User: How does this 71-residue minibinder sit on its target, an acyl-CoA dehydrogenase family protein from Sphingobium?

Starting design: SKEEKRERMLKLLKEFTEEFEEEIDEDEEESEEEKEEMKARLKEVAEIFFKKIEEGGSPMMNKIIDIFIEQ

Target: MASQPLSRDATTPSPPPPVSADLLDRITRQLAETAEHYDRSGEFPRANFDLLAREGLIGLTVPRDLGGRGAALSEAIRVLGAVAKGEPSTALILFMTYHYHATPARARNWPQSIYERLAREAVA

In silico complex, binder last:
């Protein structure tokens, strides 16, 4: 990881940028492409969670002290809306994830453990 | 029973939504107008869940419900 962006200005870094509307639109569309498949099969939507993880959206509300992005609740709700429009089962998991992350005592590996449990049970 | 699990999940979702709304109200960084917008969006999301669950859910949603009810 390069923390080199102590930019040439050397100012206090601003908060991370909000999730862009373009990213949210892509998430909705990508999730919608396979929603009927997941709805009929019951297969764990691993690709959806892989996308969300790549974009840092699984730990969106986890405080930065604990390795998350520390995003505001308004951003979490924007993400939930986009995910729910695409694929509701993914959104339900994410909704529960964000709720548990709002309590620091529960913030650690909750999303990974539930995500992994659901994936393993779908294979079994 | 499946009906009892569905009822418990609907109740749990209502409770989580209310708790989330309380966290929105406690957020000091957002205006009151923004808080109302956030709550409206949250309720729209929750209604998607409620409607899907009332329709019988899906195999994946039902599995998710089982896991969360166990907690």
């Amino acid at each position: 990881m390069a923390s080199q962006p102590l930019s040439r200005d050397a100012t206090t870094p601003s908060p991370p940028p909000p999730v862009s509307a373009d990213l949210l639109d892509r998430i909705t569309r990508q999730l919608a492409e396979t929603a009927e498949h997941y709805d009929r099969s019951g297969e764990f939507p691993r690709a959806n969670f892989d996308l969300l993880a790549r974009e840092g959206l699984i730990g969106l509300t986890v405080p930065r002290d604990l390795g998350g992005r520390g995003a505001a609740l308004s951003e979490a709700i924007r993400v939930l809306g986009a995910v729910a429009k695409g694929e509701p089962s993914t959104a339900l998991i994410l909704f529960m994830t964000y709720h548990y992350h709002a309590t620091p005592a529960r913030a650690r590996n909750w999303p990974q453990s539930i995500y992994e449990r659901l994936a393993r049970e779908a294979v079994a | 029973s499946k009906e009892e699990k569905r009822e418990r999940m609907l109740k749990l979702l209502k409770e989580f939504t209310e708790e989330f709304e309380e966290e929105i109200d406690e957020d000091e960084e957002e205006s009151e107008e923004e808080k109302e917008e956030m709550k409206a969006r949250l309720k729209e999301v929750a209604e998607i869940f409620f409607k899907k669950i009332e329709e019988g859910g899906s195999p994946m949603m039902n599995k998710i419900i089982d896991i969360f009810i166990e907690q």

Reply: It uses three helices. The first lies along target Phe95, Met96 and His99, the second runs from target Leu73 and Ile77 toward Leu92, and the third reaches from the target loop around Gly42 to Arg117. All structures and outcomes here are computed, not measured.

User: What happens with F20R+K52A+F68D in the binder?

Reply: Predicted binding is about the same, so the start remains the running best. Binder Arg20 trades hydrophobic contacts with target Leu73, Ile77 and Phe95 for a hydrogen bond to His99. That may help offset the lost salt bridge to target Asp39 and the lost packing of binder Phe68.

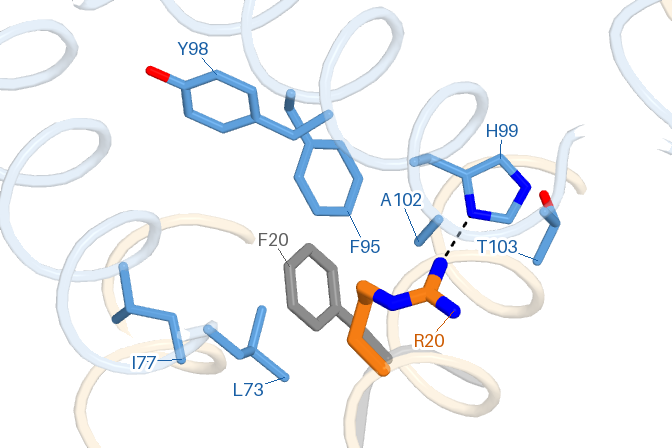
F20R near target Leu73, Ile77, Phe95 and His99, with the old side chain gray, the new one orange and target residues blue. In every panel, a dashed line is a polar contact in that particular model; the text follows the consensus of the predictions, so the two can differ.

User: And K52R+M60V+F68N?

Reply: This candidate is predicted to bind about as tightly as the start and is set aside. Binder Arg52 hardly reaches target Asp39, but Val60 and Asn68 retain some of their predecessors' contacts, which may limit the cost.

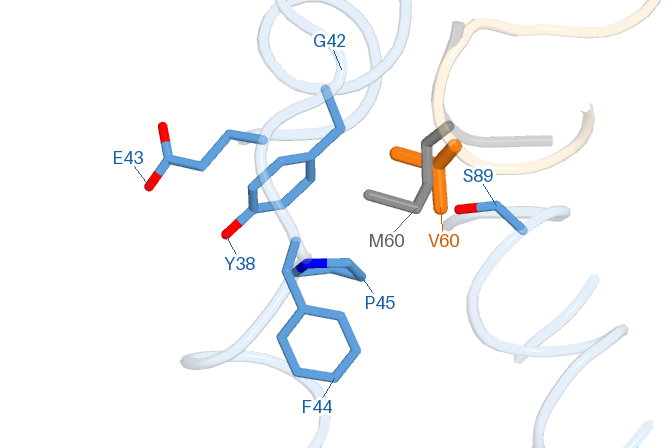
M60V beside target Gly42, Pro45 and Ser89.

User: What does F49D do?

Reply: It is predicted to bind more weakly and is dropped. Binder Phe49, in the second helix, rests against target Ala91, Leu92 and Phe95. Aspartate contacts only Leu92, and despite a hydrogen bond to its backbone, placing a charge in this hydrophobic patch is probably costly.

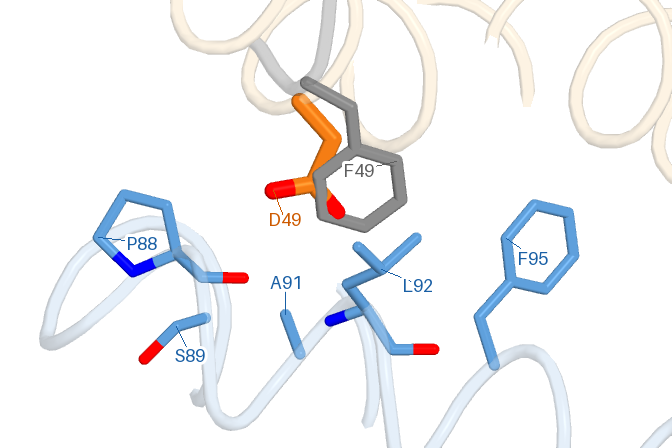
F49D facing target Ala91, Leu92 and Phe95.

User: What about F49I?

Reply: This candidate is predicted to bind more tightly and becomes the running best. Binder Ile49 keeps target Ala91 and Leu92 while losing Phe95, and binder Ser58 gains a hydrogen bond to target Asp39. A smaller side chain that stays hydrophobic may let the helices settle better.

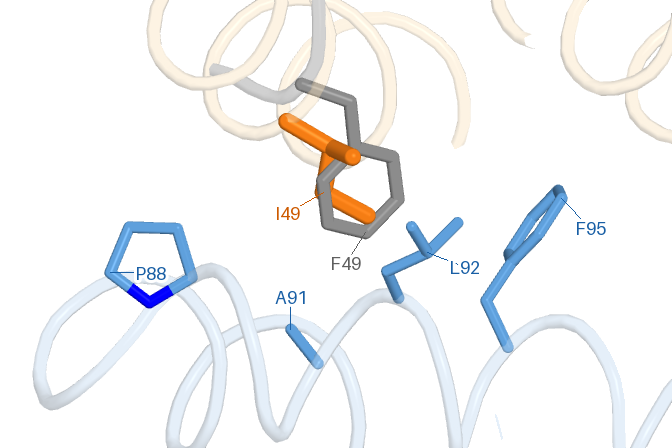
F49I with target Pro88, Ala91, Leu92 and Phe95.

User: How does E70S fare?

Reply: Predicted binding holds level, and the running best keeps Glu70. Serine, near the binder's end, loses the salt bridge to target Arg117. Another forms between binder Glu19 and target Arg106, possibly compensating.

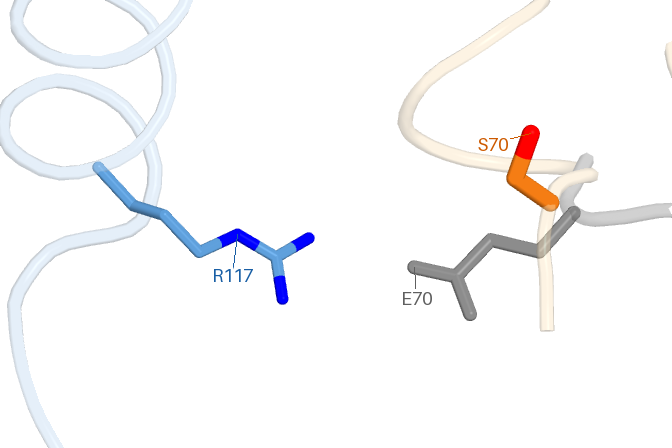
E70S beside target Arg117.

User: And I48Y+P59L+I64W?

Reply: No clear change in binding is predicted, so none is kept. Binder Tyr48 exchanges target Pro88 for Lys85, and binder Leu59 adds a backbone hydrogen bond with target Asp39. Binder Trp64 leaves target Ser89 and Leu92 for Phe44 and Ile114. Gains and losses may cancel.

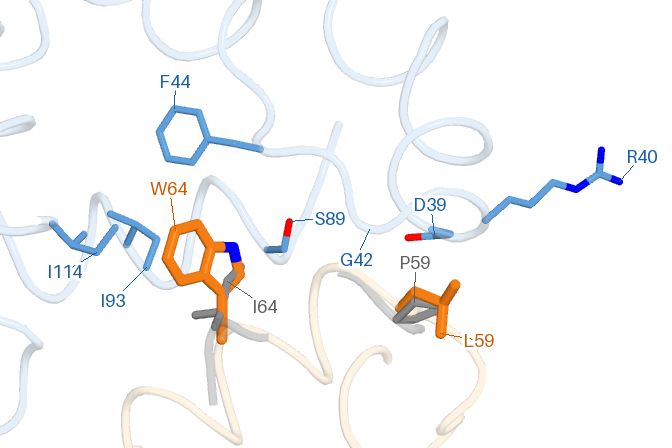
I64W and P59L among target Asp39, Arg40, Phe44, Ile93 and Ile114.

User: What comes of I67T+F68A?

Reply: It is predicted to bind much like the running best, which stays. These third-helix positions give up target Met96, Arg117, Leu118 and Glu121, touching only Ile114 and Trp110. Bulk at this end seems dispensable.

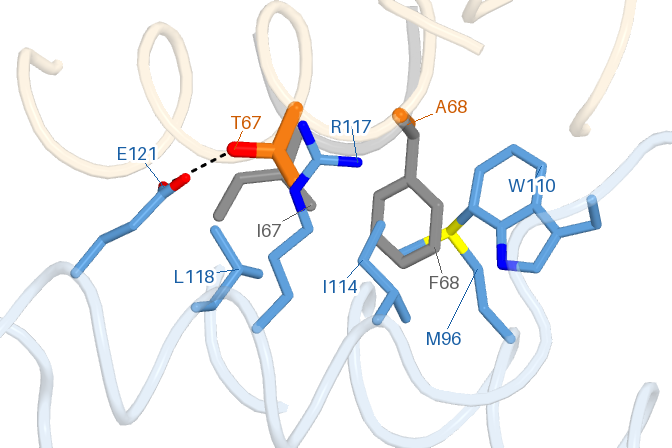
F68A and I67T near target Trp110, Ile114 and Leu118.

User: What does M38T do?

Reply: With threonine, the design is predicted to bind more tightly, making it the running best. This second-helix position keeps target Ser74 and Ile77 but releases Leu73, which binder Ile24 now touches. Binder Glu30 also gains a hydrogen bond to target Ser74, so the shorter side chain may let its neighbours approach.

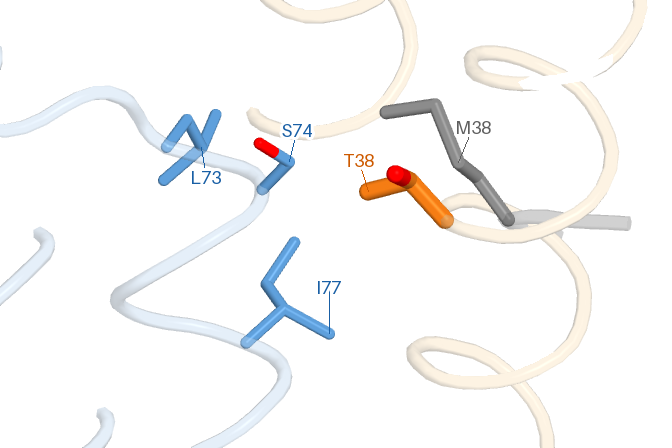
M38T beside target Leu73, Ser74 and Ile77.

User: And L13V+M60L?

Reply: The pair is predicted to bind more tightly, and both mutations carry forward. Binder Val13 keeps target Phe95 and loses Leu92. Binder Leu60 holds target Tyr38 and Pro45 while exchanging Gly42 for Ser89. Leucine may fit that site better, but neither mutation is tested alone.

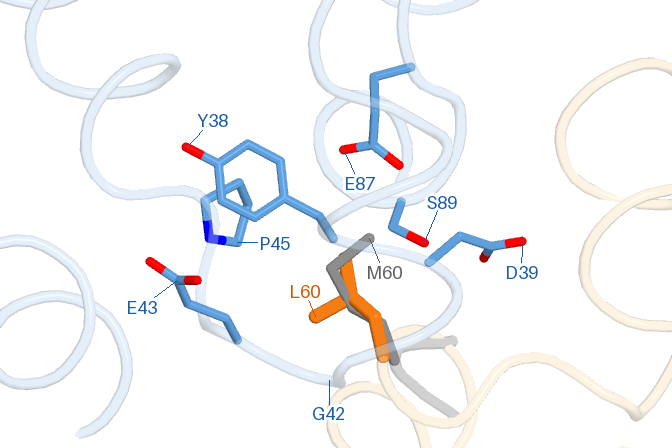
M60L among target Tyr38, Gly42, Pro45 and Ser89.

User: How about F16W+I53L+I64D?

Reply: This candidate is predicted to bind far more weakly and is discarded. Binder Trp16 keeps the same partners and Leu53 moves against target Leu92, but binder Asp64 leaves target Ser89, Leu92 and Ile93 for Phe44 and Leu118. The binder shifts, and its Ser58 loses the hydrogen bond to target Asp39. Charge on a hydrophobic surface is a plausible cause, though the other mutations may contribute.

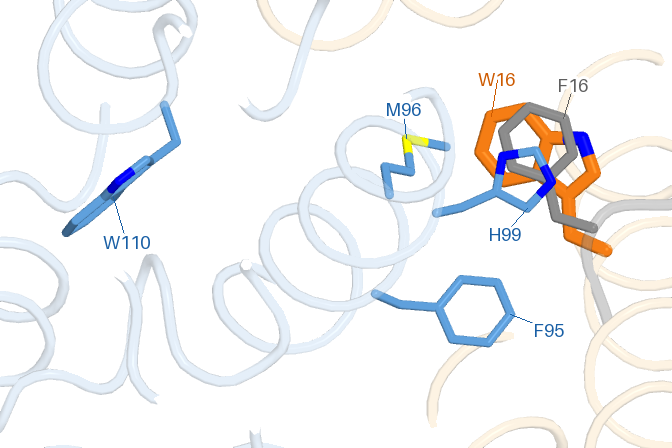
F16W near target Phe95, Met96 and His99.

User: What happens with E30L+P59K+I64V?

Reply: It is predicted to bind more tightly and takes over as the running best. In a binder loop, Leu30 replaces a hydrogen bond to target Ser74 with packing. Binder Lys59 gains a backbone hydrogen bond with target Asp39, and binder Val64 stays against target Leu92 and Ile93. Replacing proline frees a backbone NH, but binder Leu59 also bonds to that aspartate in a candidate with no net gain, so the credit stays with the group.

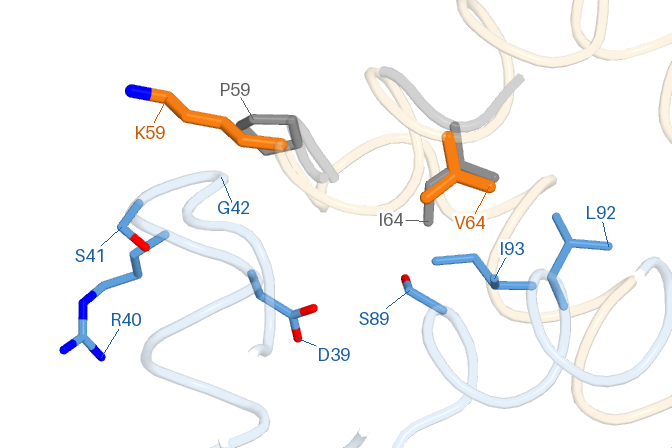
I64V and P59K with target Asp39, Arg40, Leu92 and Ile93.

User: And M9D+E22A+L30F?

Reply: The combination is predicted to bind more weakly, so it is left behind. Binder Asp9 loses methionine's contacts with target Leu92 and Met96, the likeliest cost. Binder position 22 has no lasting contact either way, while binder Phe30 adds target Leu73.

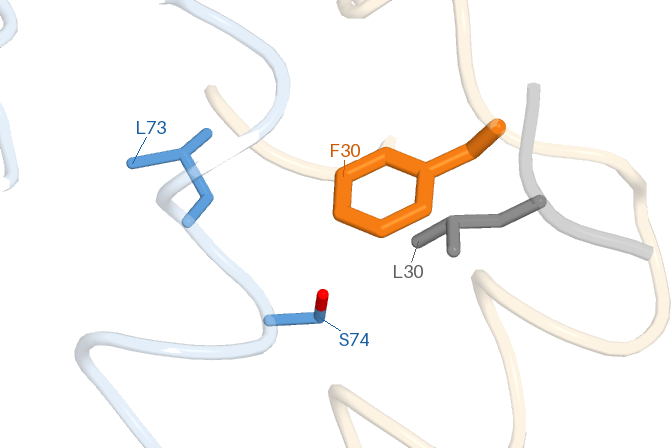
L30F beside target Leu73 and Ser74.

User: What about F16H+L42N+L60G?

Reply: This candidate is also predicted to bind more weakly and is dropped. Binder His16 and Asn42 keep their partners but bring polar groups to target Phe95 and Ile77, respectively. Binder Gly60 forms a backbone hydrogen bond with target Tyr38, yet has no side chain to fill the space by target Pro45 and Ser89. Any of these could contribute.

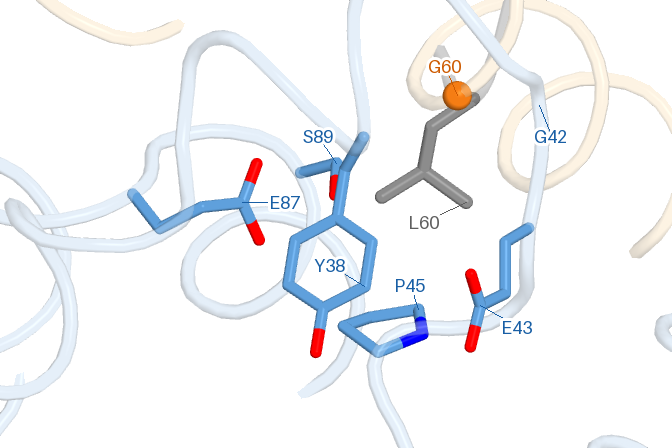
L60G near target Tyr38, Pro45 and Ser89.

User: How does F16V fare?

Reply: Binding is predicted to stay about the same, and binder Phe16 remains. Valine still reaches target Phe95, Met96 and His99, suggesting that this first-helix position does not require a ring.

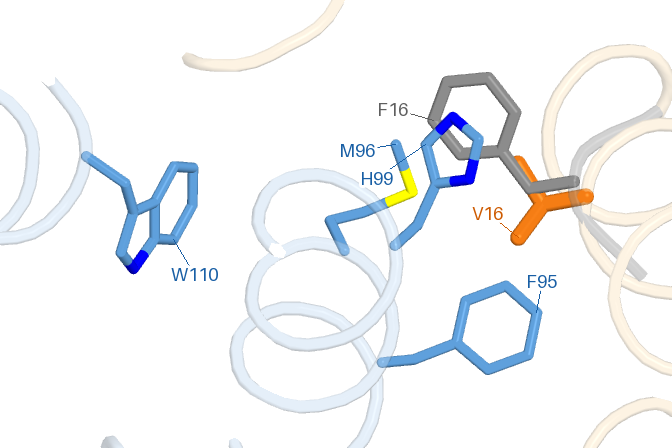
F16V facing target Phe95, Met96 and His99.

User: And F68Q?

Reply: Predicted binding is essentially unchanged, so the running best stands. Binder Gln68 keeps target Met96 and trades Ile93 and Leu118 for a hydrogen bond to Arg117. This fits the position's tolerance in earlier candidates.

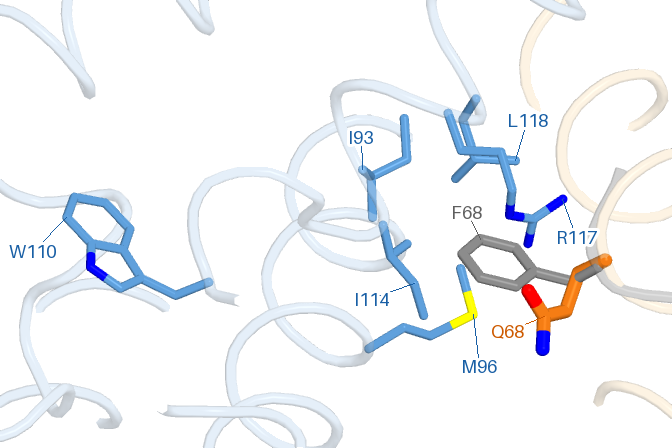
F68Q among target Ile93, Met96, Arg117 and Leu118.

User: What does E23M+I49L+I67H do?

Reply: It is predicted to bind about equally well and is not adopted. Binder Leu49 touches target Ala91, Leu92 and Phe95, as isoleucine now does. Binder Met23 adds target Ala102, and binder His67 meets target Leu118 and hydrogen-bonds to Glu121, without evident benefit.

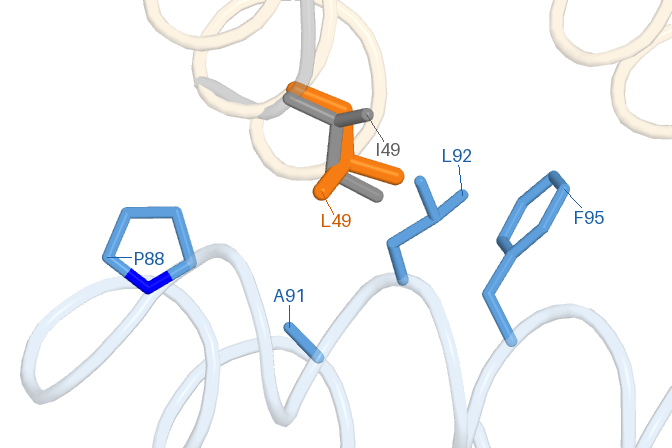
I49L beside target Ala91, Leu92 and Phe95.

User: What about E19D?

Reply: Little difference in binding is predicted, and binder Glu19 stays. The shorter aspartate preserves the charge and the hydrogen bond to target His99, which may explain the tie, and also touches target Arg106.

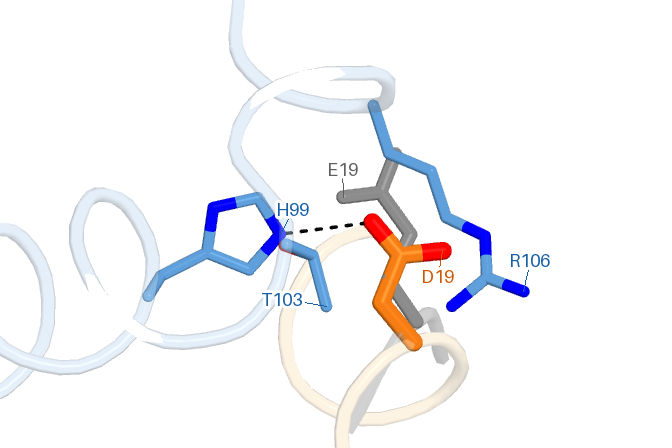
E19D near target His99, Thr103 and Arg106.

User: Which design is best overall?

Reply: The one carrying L13V+E30L+M38T+F49I+P59K+M60L+I64V. It is predicted to bind far more tightly than the start, and its interface is modelled with confidence.

Final design: SKEEKRERMLKLVKEFTEEFEEEIDEDEELSEEEKEETKARLKEVAEIIFKKIEEGGSKLMNKVIDIFIEQ

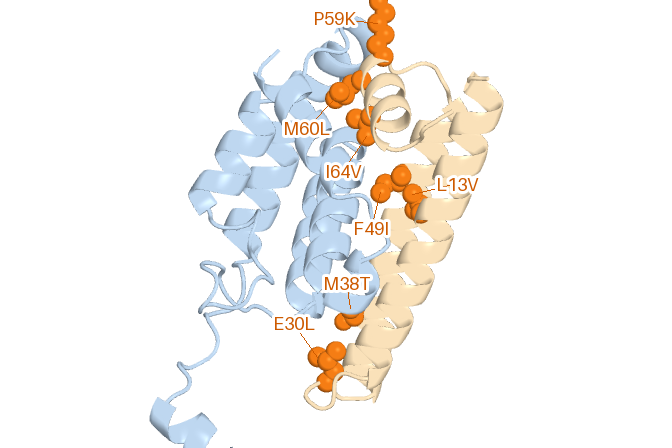
The final complex, with the target pale blue, the binder pale orange and side chains that differ from the start as orange spheres.

User: What does this target want from a binder?

Reply: The predictions favor hydrophobic cover of the target helix spanning Ala91 to Met96, supplied by binder Met9, Val13, Phe16, Ile49, Met61 and Val64. Moderate size often suffices: isoleucine beats phenylalanine at binder position 49, and valine matches it at 16. Beside target Ser74 and Ile77, they favor the compact binder Thr38 over methionine.

Around target Tyr38, Asp39 and Pro45, the favored design has leucine at binder position 60 and hydrogen bonds from binder Ser58 and the Lys59 backbone, though the evidence for 59 and 60 comes from combined mutations. Either acidic residue at binder position 19 suits target His99, while binder positions 67, 68 and 70 tolerate polar replacements.

The predictions argue against aspartate facing the hydrophobic surface, directly at binder position 49 and by inference at 9 and 64. They also disfavor removing the side chain at 60 while making 16 and 42 polar.